Client: My target is a DUF6630 family protein from Riemerella anatipestifer, possibly just one domain of it. Its sequence is MHNGLTFNSDWKVDYDDLSQFISEEIQQEFTIKDKEMWQIAEKIEKESDFTMLNIDTQMDSYSLFICEKSEKERILEIARKLDFPIEAHF

My starting minibinder is LNMKIRFLKKLSKNKSRYLATLKTQKVEFTIEFLPGKIILKDMYYEVDPKESDRDNFISAYLIASYVEILVKRKYPKYRIEATGVKKKQ

Here is the predicted structure of the unmutated complex.
């Protein structure tokens, strides 16, 4: 079980660990059947009130977090003001 | 990203308190070392009165998330757990 603010992984993502992270964050069962990150992000938005964002650390890695769709644009705006490297595209 | 992390005090053998600063935003937090695990806890943000309550929280959440990433990188063999952020009273 993951207890943290972000999911961090190199490019070889453990999809069982990621599924558990997503399920806990959106408070519902989430099963990954497609392994492309853009497909996973699309599925989260289609099946829940949440979205997945990436903190760009400029490495071959993922630092993912999940927030409510309704907060996405405000988070991105504040990130711009802080020069905080967040992405919504995978 | 120009986040500064400053040591504040040692709380015990395995706990220390820190302050993360990004621009005008500040989050205090404790790092606790346990066997094979690090806990980031007691994460409190200082209110910037020029910003709304929601904006203060979002800024603190982003800062705390980045602190978690930095700790995971510095201590890759530890499992990292982090609490959410709360307003400093």

Where does it sit?

Consultant: Its helix lies across the target's helix around R74 to L82, the loop holding F84, and strand residues I55 and F65, reaching the N-terminal loop at L5 and T6. All structures and binding effects here come from prediction, not laboratory measurement.

Client: The first design is L22->K + A64->N + G84->I. Binder L22 rests on target L82, while A64 and G84 graze target L5. True or false: it binds less tightly than the start.

Consultant: True, far less tightly by prediction, with no reliable pose. Putting a charge against greasy L82 is one plausible cause among three changes.

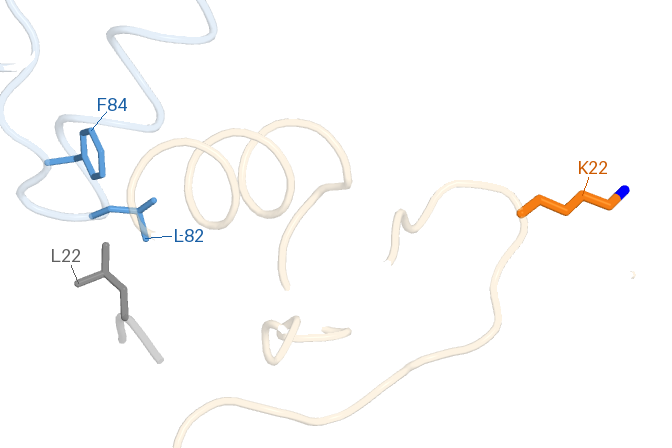
L22->K, overlaid on the earlier pose near target L82 and F84, with the old side chain gray, the new one orange and target residues blue. In every panel, a dashed line is a polar contact in that particular model; only those that persist from model to model count as bonds in the text.

Client: Next is K23->R + S59->P + E68->H. K23 meets target L82 and forms a salt bridge with D83, S59 skims I78 and L82, and E68 lies against G4 and L5, hydrogen-bonding to L5 and T6. Would you expect this to help?

Consultant: No, it is predicted to hinder binding. R23 trades the salt bridge for a bond to target K81's backbone, and H68 loses the bond to L5's backbone. P59 reaches target I78, but proline may strain the helix.

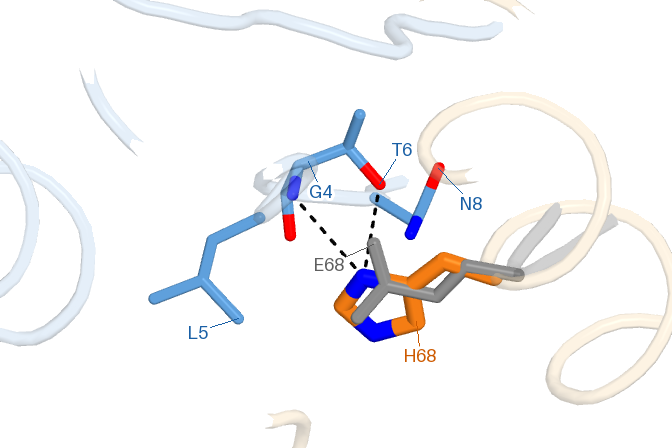
E68->H beside target G4, L5, T6 and N8.

Client: Take S59->L + L62->V + R73->F. S59 skims target I78 and L82, L62 sits on A79 and F84, and R73 hydrogen-bonds to T57. Stronger or weaker?

Consultant: Much weaker in the model, which cannot place it confidently. Shorter valine may underfill the hydrophobic patch, though the other mutations could contribute.

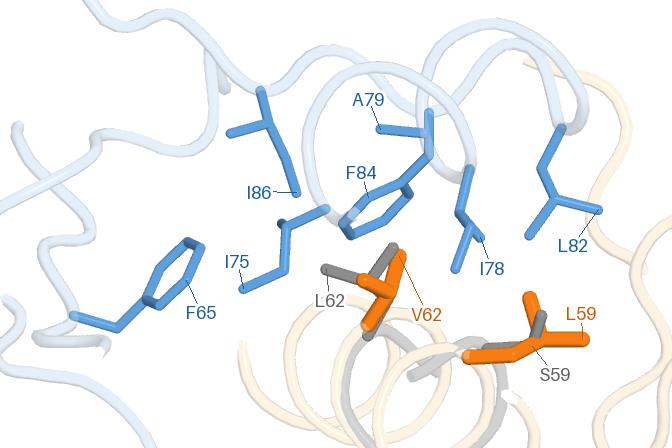
L62->V + S59->L among target I78, A79, L82 and F84.

Client: Judge A64->I + A82->V + T83->G. All three lie by target L5, and A82 also pairs its backbone with N3. Does binding drop?

Consultant: No, predicted binding holds steady. I64 settles on target L5, V82 adds G4, and G83 makes no lasting contact. Glycine's flexibility might offset the extra packing. The start remains the current lead.

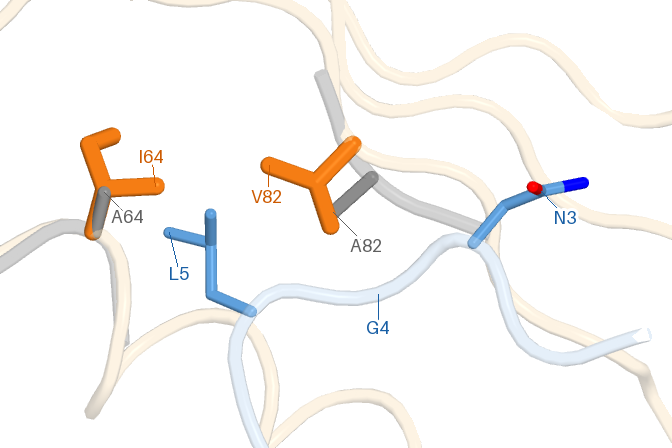
A82->V + A64->I by target N3, G4 and L5.

Client: Consider S59->A + Y78->S + E81->L + A82->V. S59 skims target I78 and L82, Y78 has no steady partner, E81 touches N3, and A82 meets N3 and L5. Which way does binding move?

Consultant: Upward, the model says, so all four carry into the current lead. V82 again adds target G4, and binder Y61 gains L5, while A59, S78 and L81 touch little or nothing. Alanine may steady the helix, but no single mutation can take credit.

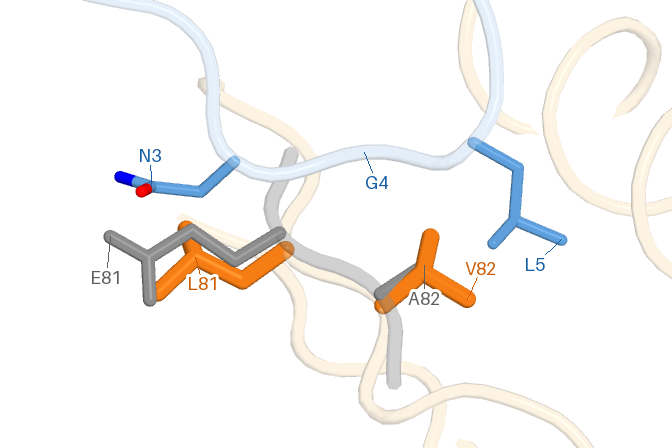
A82->V + E81->L by target N3, G4 and L5.

Client: Now Y61->K + A64->I. Y61 covers target L5 and F65, and A64 grazes L5. True or false: this binds less tightly than the current lead.

Consultant: False; it is predicted to bind more tightly and becomes the current lead. K61 only brushes target L5, while I64 packs against it. Binder I39 and L81 gain target M1, and S65 gains F65. Removing the ring may let the target's N-terminus settle differently.

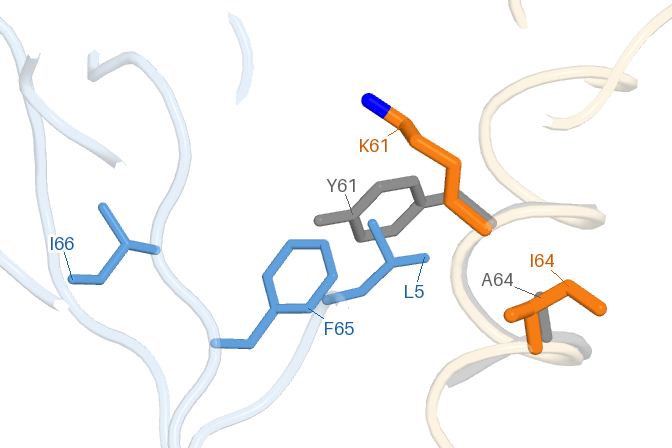
Y61->K + A64->I near target L5 and F65.

Client: Would L22->Q + E68->K + I80->L + L81->A help? L22 rests on target L82, E68 bonds to L5 and T6, I80 brushes N3 and G4, and L81 touches M1.

Consultant: No, it should hinder binding severely, by prediction. Q22 still meets target L82, but L80 and A81 lose contact and K68 keeps only a bond to T6. Lysine cannot accept hydrogen bonds from backbone amides as glutamate can, which probably matters.

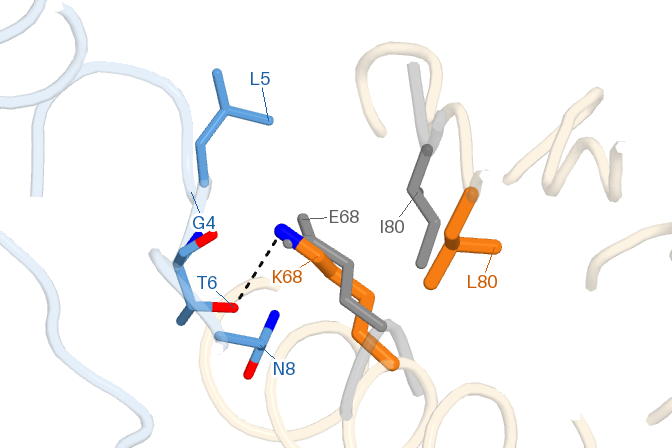
E68->K + I80->L beside target G4, L5 and T6.

Client: How about I39->V + A59->Q + K61->Q + R73->I? I39 touches target M1, A59 skims I78 and L82, K61 brushes L5, and R73 now rests on M59. Stronger or weaker?

Consultant: A weaker binder, as modelled. Q59 packs against target I78 and L82, and Q61 and I73 keep their partners. V39 loses target M1, perhaps because it is too short.

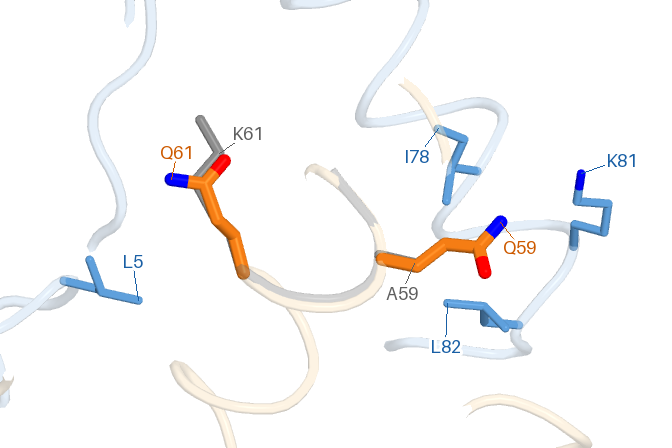
A59->Q + K61->Q near target L5, I78 and L82.

Client: Judge L1->K + D55->L + K61->Q + I80->Y. L1 lies on target F84 and P85, D55 pairs with R74 and touches I78, and K61 and I80 brush the N-terminal loop. Does binding drop?

Consultant: Yes, the prediction drops steeply, leaving no dependable pose. Removing both a hydrophobic contact and a salt bridge could explain it.

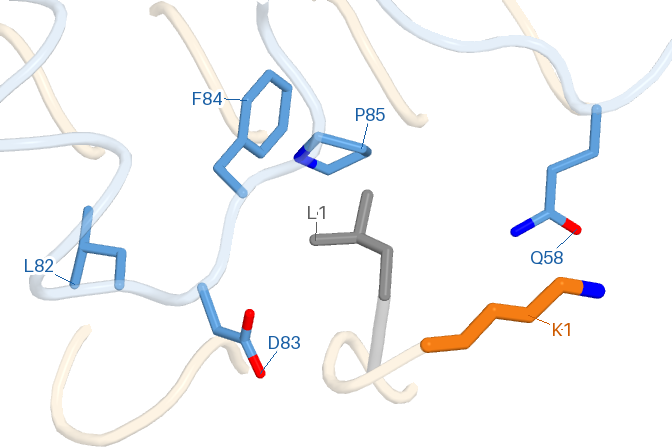
L1->K near target F84 and P85.

Client: In I58->L + I69->L + R73->F, I58 starts against target R74, I75 and I78, I69 against I55, T57 and S63, and R73 against M59. Which direction?

Consultant: Sharply downward in the prediction. L58 and F73 keep their partners, but L69 loses target I55, and binder E68 loses a bond to T6. Isoleucine's shape may fit better, though such modest changes hardly explain the fall.

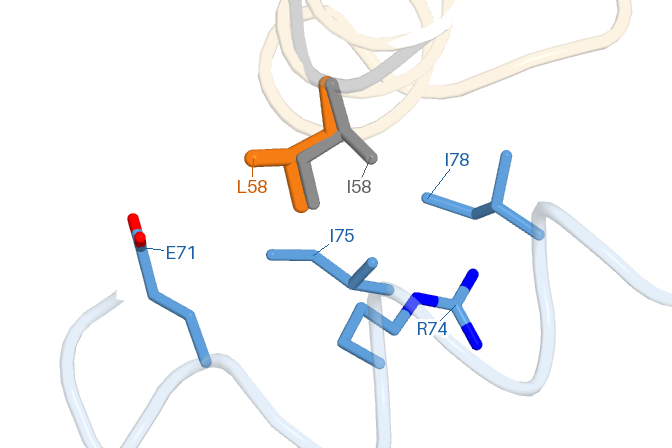
I58->L among target R74, I75 and I78.

Client: Then E68->H + I69->T. E68 bonds to target L5 and T6, and I69 touches I55, T57 and S63. True or false: binding weakens.

Consultant: True, it is expected to weaken. T69 hydrogen-bonds to target T6 and S63 but leaves I55, and H68 again misses L5's backbone. The new polar bonds apparently fail to repay those losses.

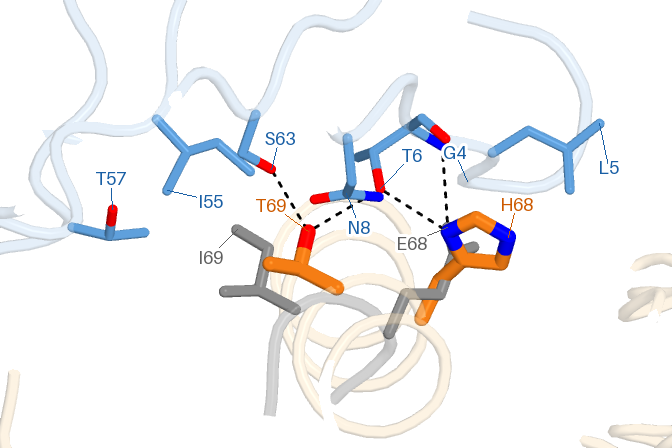
E68->H + I69->T near target L5, T6, I55 and S63.

Client: Would L22->P + L62->N + Y66->L help? L22 rests on target L82, L62 on A79 and F84, and Y66 on F84.

Consultant: No, predicted binding is far poorer, with no convincing pose. Proline may disrupt the binder's strand, and polar asparagine is an unlikely match for a greasy patch.

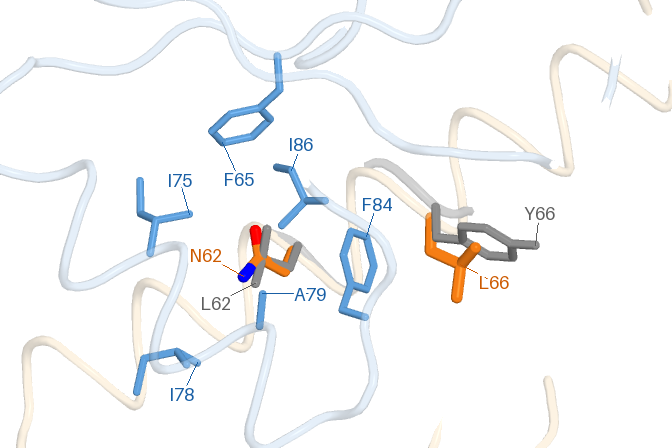
L62->N + Y66->L, overlaid on the earlier pose near target A79 and F84.

Client: Next, A59->R + R73->Y. A59 skims target I78 and L82, and R73 rests on M59. Stronger or weaker?

Consultant: Neither; the model rates it about equal, so the current lead stays. R59 lies along target I78 and L82, and Y73 keeps M59. Both positions seem able to accommodate a large side chain without benefit.

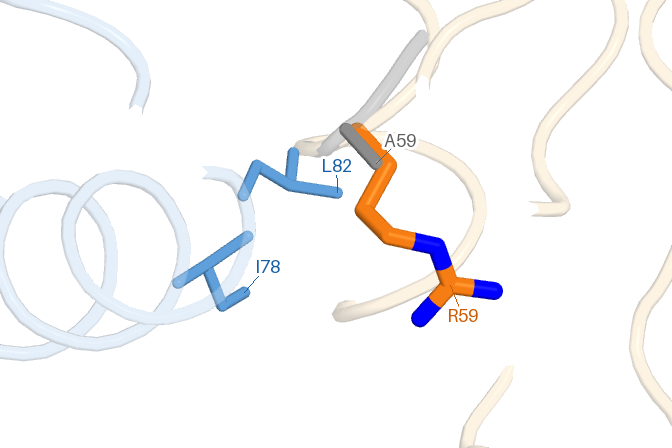
A59->R beside target I78 and L82.

Client: Judge R54->L + V82->A + T83->V. R54 pairs with target E71 and touches R74, V82 meets G4 and bonds to H2's backbone, and T83 has no steady partner. Does binding drop?

Consultant: No, it holds in the prediction, leaving the current lead unchanged. L54 loses the salt bridge, A82 keeps the backbone bond, and V83 grazes target M1. The E71 bridge looks dispensable, although one between binder E51 and target K81 may compensate.

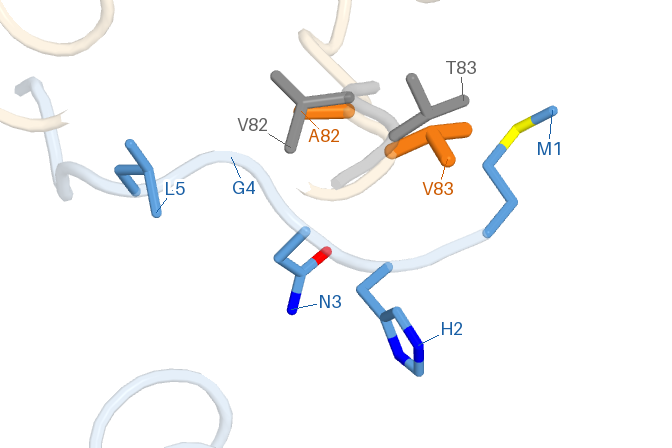
V82->A + T83->V along target M1, H2 and G4.

Client: Consider T24->D + Y66->Q + V85->I. Only Y66 has a steady partner, target F84. Where does binding go?

Consultant: Up, by prediction, and all three enter the current lead. Q66 still meets target F84, I85 grazes L5, and D24 has no lasting contact. These contacts do not explain the gain.

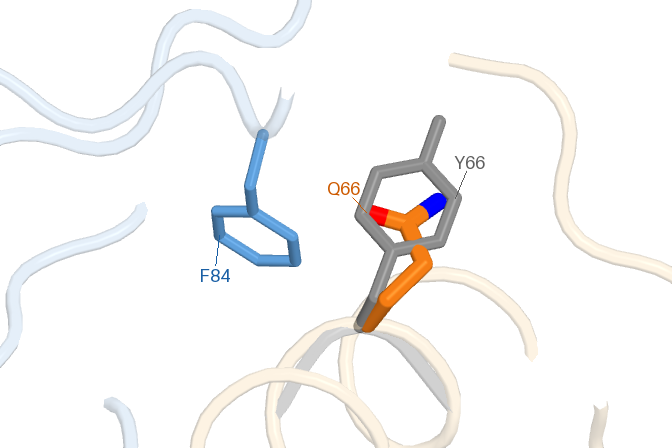
Y66->Q beside target F84.

Client: Now S65->H + E68->H. S65 lightly touches target L5, T6, I55 and F65, and E68 bonds to L5 and T6. True or false: it binds less tightly.

Consultant: True, and by a wide computed margin. H65 bonds to target G4's backbone and presses on T6 and F65, but H68 misses L5's backbone, and binder I39, K61 and I64 lose their hold on M1 or L5. The two rings may crowd that loop.

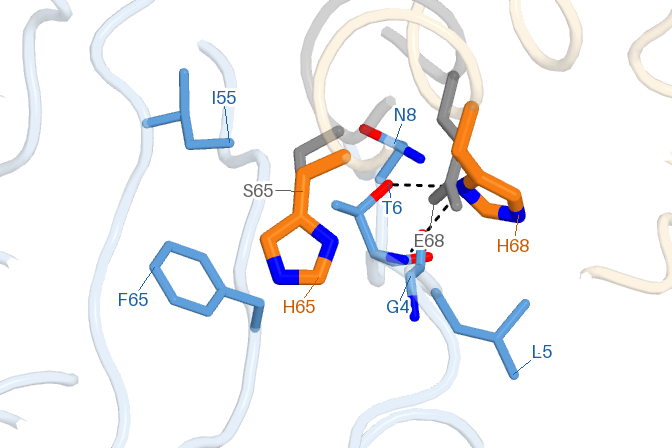
E68->H + S65->H near target G4, L5, T6 and F65.

Client: Would L1->N + R54->Y + L62->W help? L1 lies on target F84 and P85, R54 pairs with E71, and L62 sits on A79 and F84.

Consultant: No, modelled binding falls heavily, with no trustworthy pose. Tryptophan may overfill a spot suited to leucine, and asparagine removes hydrophobic cover from target F84.

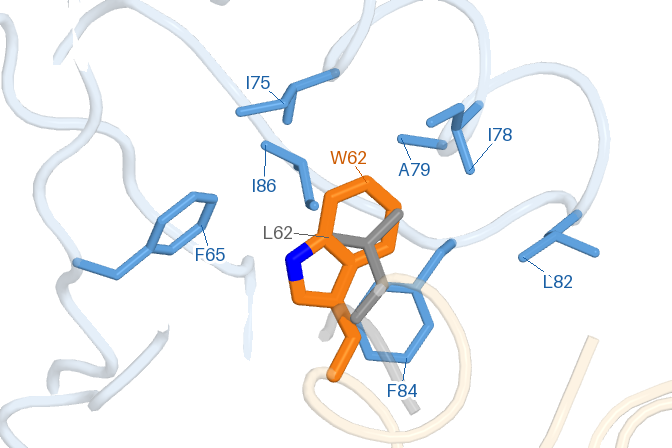
L62->W among target I78, A79 and F84.

Client: Which design is best overall?

Consultant: The current lead, carrying T24->D + S59->A + Y61->K + A64->I + Y66->Q + Y78->S + E81->L + A82->V + V85->I. It is predicted to bind far better than the start, with a confidently modelled interface. Its sequence is LNMKIRFLKKLSKNKSRYLATLKDQKVEFTIEFLPGKIILKDMYYEVDPKESDRDNFIAAKLIISQVEILVKRKYPKSRILVTGIKKKQ

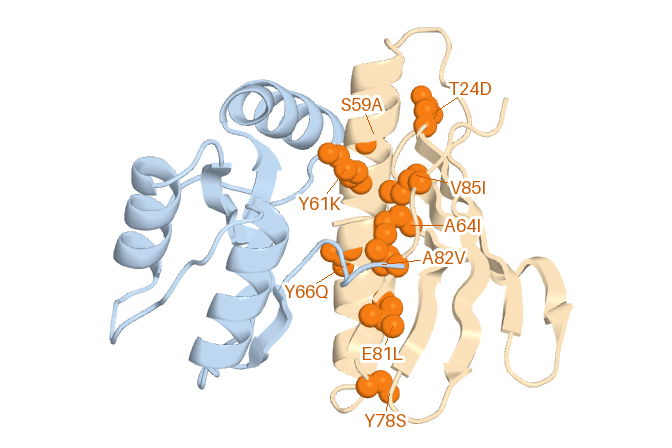
The final complex, target pale blue and binder pale orange, with side chains changed from the start as orange spheres.

Client: So what does this target want?

Consultant: The predictions favor leucines at binder positions 1, 22 and 62, covering target A79, L82, F84 and P85, and isoleucines at 58 and 69, against target I75, I78 and I55. They favor binder E68 bonding to target L5 and T6, and retain K23 and D55 opposite target D83 and R74. The target's N-terminus is met by hydrophobic I39, I64 and L81, plus backbone bonds from binder positions 80 and 82.

They disfavor polar replacements for those leucines, resizing position 62, histidine or lysine at 68, and probably bulk at 65. Positions 54, 59 and 73 tolerate some substitutions, and 61 and 66 need not be aromatic. Since mutations always come in groups, each preference remains an inference.